# Side-chain replacements in a minibinder against an ArsR family regulator

A tryptophan, the only one in this ArsR family transcriptional regulator from Microbacterium, sat on a strand at the binding site. The site also took in a neighboring strand, loops and helices, and it carried several basic side chains.

Target sequence: MSSLPKSKPQIGGALDRGVAEDLARTLRAVADPTRLQILSIILGSLDERATVSQLADALGLRQPTVTHHVRILLDDGFITRQQDGKLGWLSVDPARRGAIEDFLQ

Starting binder, a helical design of 78 residues: SKEEFVEELINKYWDKFVERVKELGGSADSMEVDDAFLDFLKAVTERIKEEEDPEEIESIFEEQFENLQKRAEELFNQ

At the start, Ile10, Trp14 and Asp15 of the binder's first helix engaged the target between Arg62 and His68, while the second helix lay across target Thr67, Arg71, Arg81 and Leu87. Every structure and binding effect described here was computed, not measured. Each mutant of the binder was made from, and compared with, the best design so far, called the baseline.

1. E32R and L38K, both in helix 2, were together predicted to weaken binding. Binder Glu32 had no stable partner on the target, whereas Leu38 had rested against target Thr67, Arg71, Leu74 and Arg81. The mutant could not be placed reliably. A lysine between two arginines was plausibly repelled, but the charge reversal at position 32 may also have contributed.

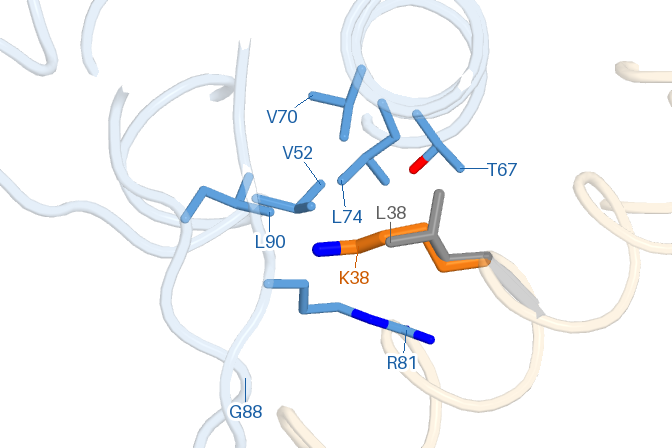
L38K laid onto the earlier pose, with the old side chain gray, the new one orange, and target residues including Thr67, Leu74 and Arg81 blue. Throughout, dashed lines are the polar contacts of just the one model drawn; the text follows the consensus of the predictions, so the two can differ.

2. The calculation disfavored N11R in helix 1 combined with L38F. Binder Asn11 had only grazed target Arg62 and Pro64, and no dependable binding mode emerged for the mutant. Either a positive charge near Arg62 or a rigid ring in the leucine's place could have been responsible.

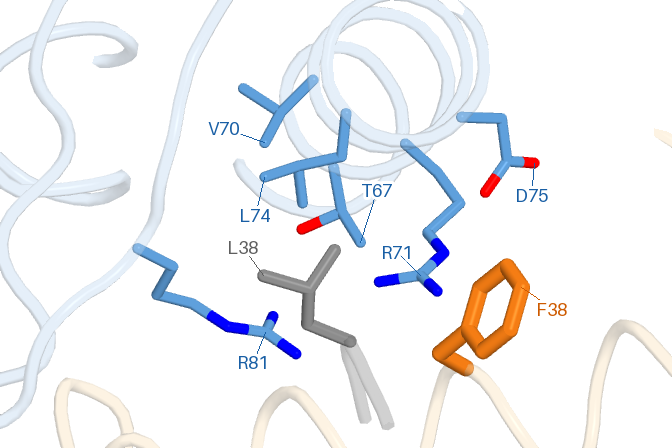
L38F beside target Thr67, Arg71, Leu74 and Arg81.

3. L38M was expected to enhance affinity, and it became the baseline. The methionine kept the contacts with target Thr67, Arg71 and Leu74 but not Arg81, and binder Lys42 came against Arg71. An unbranched, flexible nonpolar chain may have fitted this helical surface more easily than leucine.

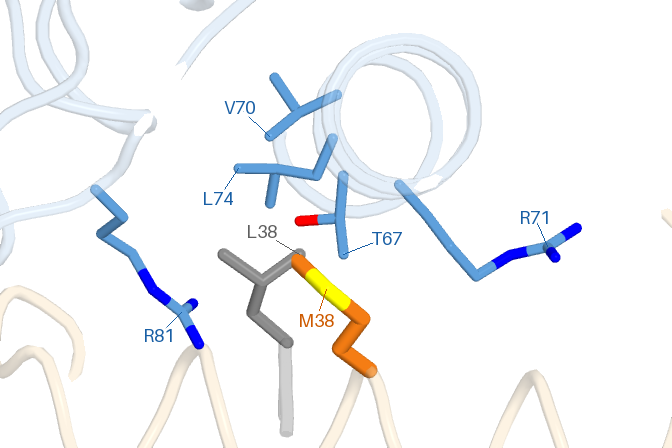
L38M with target Thr67, Val70, Arg71, Leu74 and Arg81.

4. D34F, in helix 2, was predicted to be strongly deleterious. Binder Asp34 had touched target Val52 and hydrogen-bonded to Gln63; with phenylalanine, the binder's placement became uncertain. The ring could not supply that bond and was probably too bulky for the space.

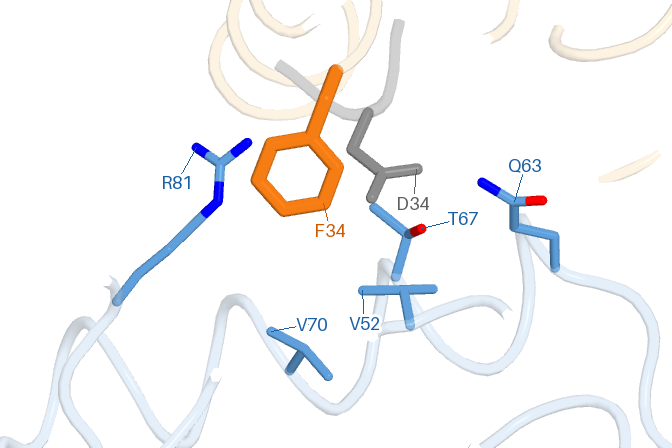
D34F near target Val52, Gln63 and Thr67.

5. M31F, at the start of helix 2, was predicted to strengthen binding greatly and was carried forward with L38M. Like the methionine, the phenylalanine lay against target Arg81, Gln83, Leu87 and Gly88 and shared a backbone hydrogen bond with Lys86. Binder Leu41 also gained contact with target His68. Since the partners of position 31 were unchanged, the likely advantage was a flat, rigid ring covering the strands more snugly.

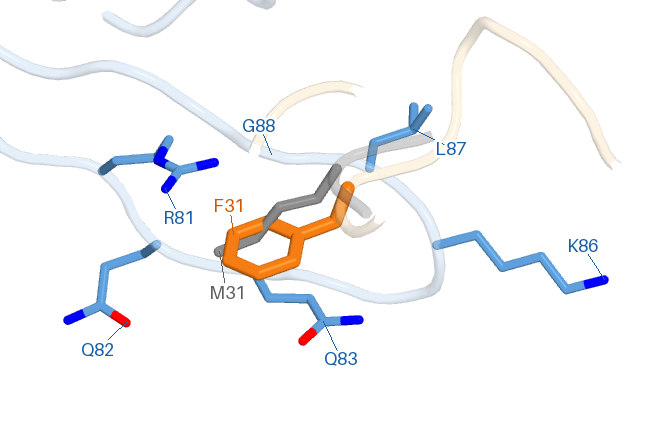
M31F with target Arg81, Gln83, Lys86, Leu87 and Gly88.

6. L41E, in helix 2, was predicted to be neutral and was not kept. The leucine had contacted target Thr67 and His68. The glutamate left Thr67, hydrogen-bonded to His68 and formed a salt bridge with Arg71. Elsewhere, binder Asp29 bonded to target Ser53, and binder Asp34 met Val52. The new polar interactions perhaps only repaid the cost of stripping water from a carboxylate.

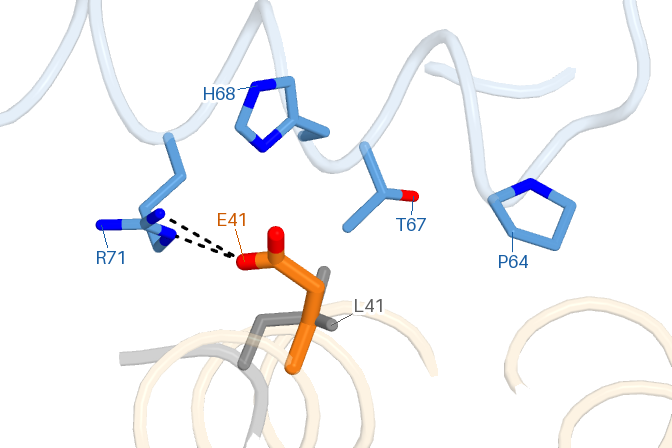
L41E alongside target Pro64, Thr67, His68 and Arg71.

7. K42F, in helix 2, was expected to reduce affinity. The lysine had just brushed target Arg71 and Asp75, while the phenylalanine settled against Arg71. That added contact did not explain the result, although losing a positive charge near Asp75 may have mattered.

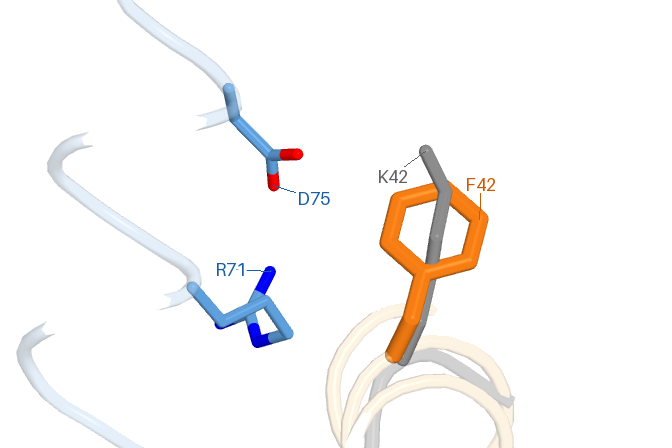
K42F near target Arg71 and Asp75.

8. D34Q together with S59E, in helix 3, was favored by the calculation, and both replacements entered the baseline. Binder position 34 exchanged a hydrogen bond to target Gln63 for contact with Val52, while position 59 had no lasting contact before or after. The binder shifted, bringing its loop residues Gly25 and Ser27 to target Lys86 and its Asp29 to Thr51. Binder Phe31 lost its backbone bond to Lys86 and its contact with Leu87, and Met38 left target Val70. The closer loop may have supplied the gain, but neither replacement was tested alone.

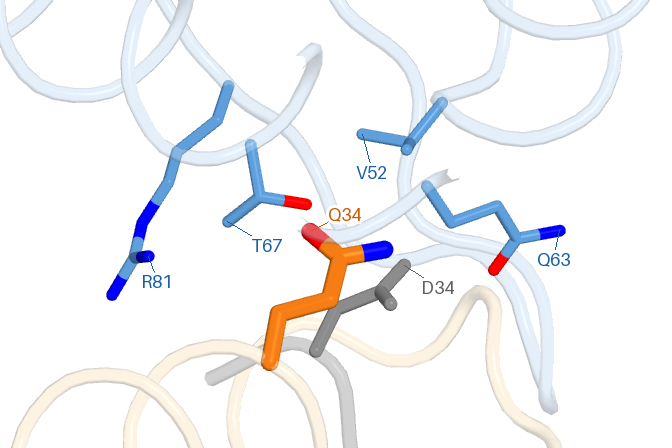
D34Q with target Val52, Gln63, Thr67 and Arg81.

9. S30N, in the loop before helix 2, and E66P, in helix 3, were jointly predicted to weaken binding severely. Binder Ser30 had shared a backbone hydrogen bond with target Lys86, which the asparagine scarcely reached. The proline met target Arg62, where the glutamate had made no regular contact. As the binder moved, its Phe31 and Phe37 gained interactions, but its Ile10, Asn11 and Trp14 lost target Pro64, Arg62 and Gln63, respectively. Proline may have distorted helix 3 and so displaced helix 1.

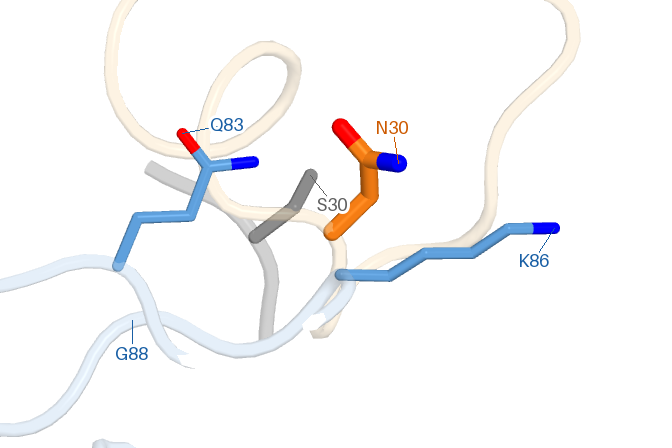
S30N in the double mutant, near target Gln83, Lys86 and Gly88.

10. S30N alone left predicted affinity about the same, so the baseline stood. The backbone bond again gave way to glancing contacts, here with target Gln83 and Lys86, while binder Asp29 reached target Leu87 and binder Met38 reached Arg71. This implicated E66P, alone or in combination, in the previous mutant's large loss.

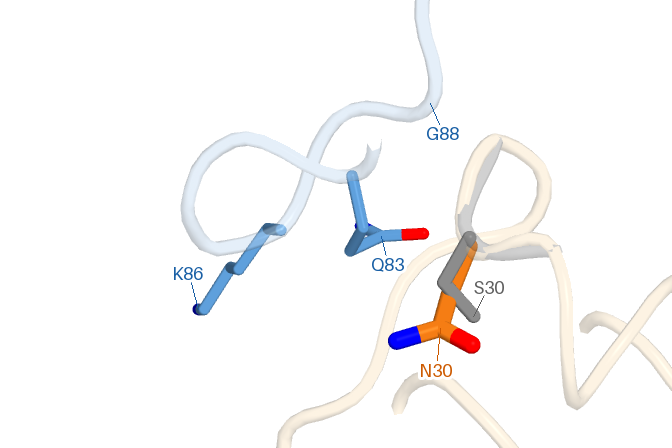
S30N alone, near target Gln83, Lys86 and Gly88.

11. The calculation strongly disfavored F31L. In the baseline, binder Phe31 spanned target Arg81, Gln82, Gln83, Gly88, Trp89 and Leu90. Leucine kept the first four and a backbone hydrogen bond to Gln83, but fell short of Trp89 and Leu90. Binder Ser30 also lost its bond to target Lys86, and new contacts from binder Gln34 and Met38 did not compensate. The ring's breadth across both strands appeared to matter more than hydrophobicity alone.

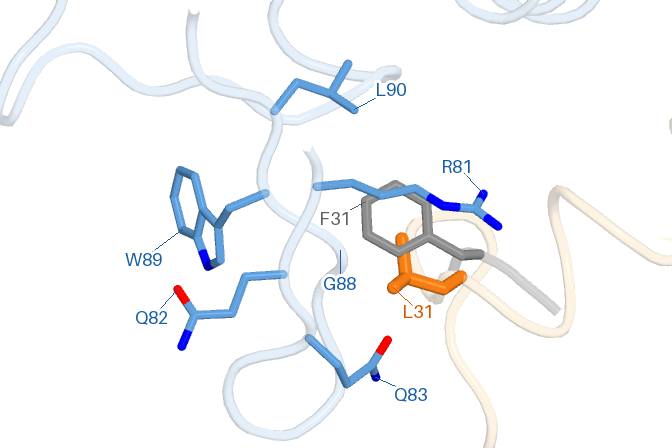
F31L with target Arg81, Gln83, Gly88, Trp89 and Leu90.

12. E56K with Q69M, both in helix 3, was predicted to be neutral, and neither was retained. These positions made no sustained contact with the target in either form. The binder nevertheless shifted, giving up loop contacts with target Lys86 and Thr51. In an apparently even trade, its Asp29 bonded to target Gln63, and its Phe31 backbone to Arg81 and Lys86.

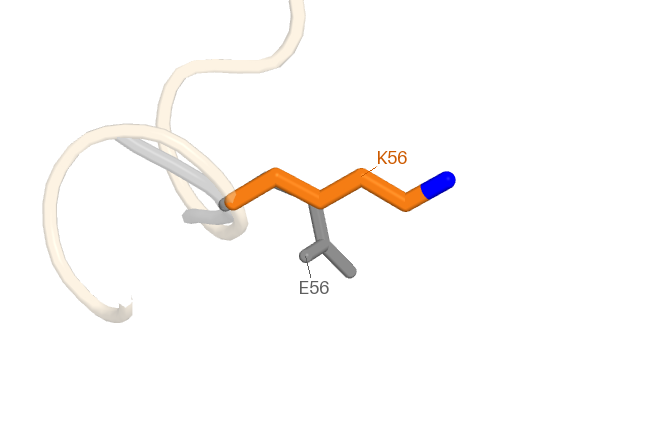
E56K, with the old binder laid onto the new pose and no target residue close enough to draw.

13. M38T was predicted to be deleterious. The methionine had rested on target Thr67, whereas the threonine touched Arg71 and hydrogen-bonded to Arg81. The binder moved, gaining hydrogen bonds through its Phe31 and Gln34 but losing loop contacts with target Lys86 and Thr51. A short, branched polar residue was probably a poor substitute for methionine's reach, and threonine is also less at home in a helix.

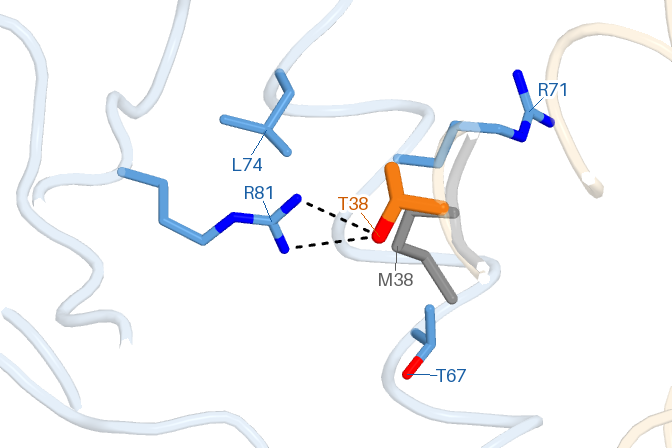
M38T, with the old binder laid onto the new pose, beside target Thr67, Arg71, Leu74 and Arg81.

14. Weaker binding was predicted for the loop replacement D29E. Binder Asp29 had nestled against target Thr51 and Ser53, hydrogen-bonding to both the side chain and backbone of Ser53 and sharing a backbone bond with Gly88. Glutamate kept the bonds to Gly88 and the Ser53 side chain and touched Leu87, but lost Thr51 and the Ser53 backbone. With the charge unchanged, the extra methylene seemed to overshoot a close polar fit.

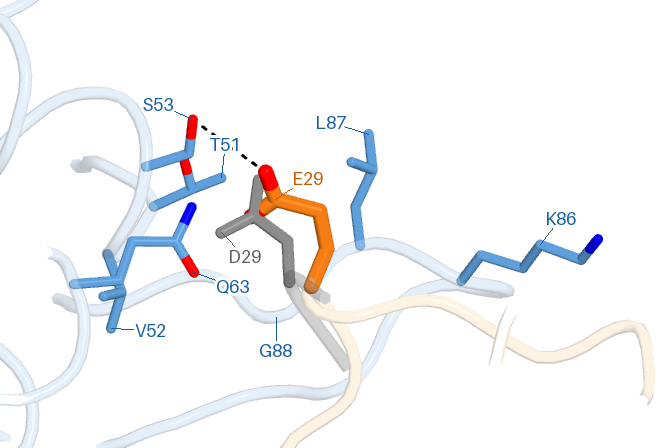
D29E with target Thr51, Ser53, Leu87 and Gly88.

15. E32A, in helix 2, was expected to reduce affinity sharply. Neither side chain held a consistent contact with the target, so direct interactions did not explain the loss. The binder shifted, forming hydrogen bonds through its Phe31 and Gln34 while shedding loop contacts with target Lys86 and Thr51. A similar loss of loop contacts had been neutral in mutant 12, which left the cause unclear.

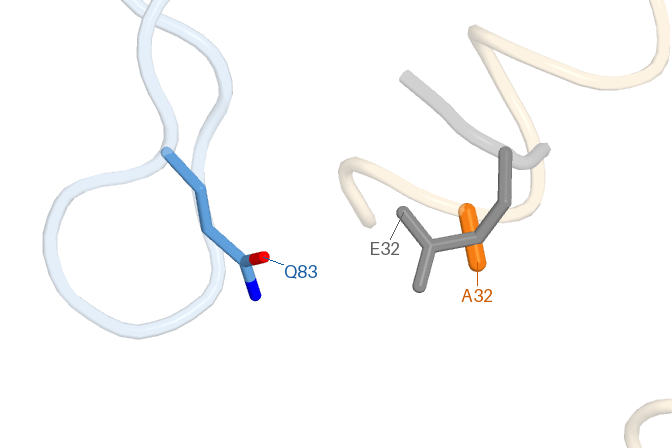
E32A near target Gln83.

16. D29L was disfavored by the calculation. The aspartate's hydrogen bonds to target Ser53 and Gly88 disappeared, and the leucine merely skimmed Gln63, Lys86 and Leu87. In the altered pose, binder Gly25, Ser27 and Ser30 let go of target Lys86, although binder Phe31 and Met38 gained contacts. A nonpolar side chain presumably could not secure the loop at this polar spot.

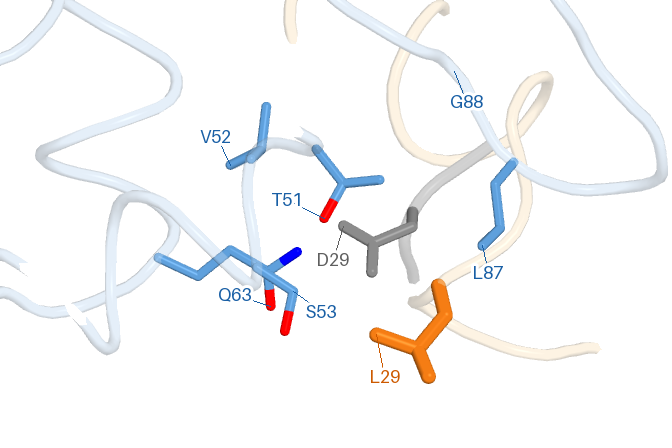
D29L with target Thr51, Ser53, Gln63 and Leu87.

The best design overall was mutant 8, carrying M31F, D34Q, L38M and S59E. It was predicted to bind far more strongly than the starting design, and its interface was modelled with confidence.

Final sequence: SKEEFVEELINKYWDKFVERVKELGGSADSFEVQDAFMDFLKAVTERIKEEEDPEEIEEIFEEQFENLQKRAEELFNQ

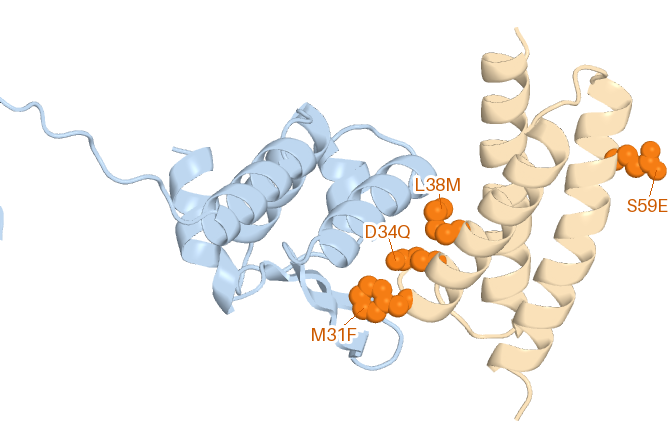
The final complex, with the target pale blue, the binder pale orange and the side chains that differ from the start as orange spheres.

For this target, the predictions favored an aromatic ring at binder position 31, covering the strands from target Arg81 to Leu90; methionine and leucine were both far behind. They preferred aspartate at position 29, sized to bond with target Ser53, and flexible, nonpolar methionine at 38, against target Thr67. Position 34 suited a polar residue, although glutamine was favored only in the company of S59E. Around these positions, the binder's loop held target Lys86, its Trp14 covered Gln63 and Pro64, and its Asp15 and Asp35 paired with the target's arginines.

The calculations argued against phenylalanine at binder positions 34 and 42, threonine at 38, and a longer or nonpolar residue at 29. Less certainly, since they came in pairs of replacements, lysine or phenylalanine at 38 and proline at 66 were also disfavored. The predictions supported keeping binder Glu32 despite its lack of a target partner, and they did not reliably reward extra hydrogen bonds or salt bridges.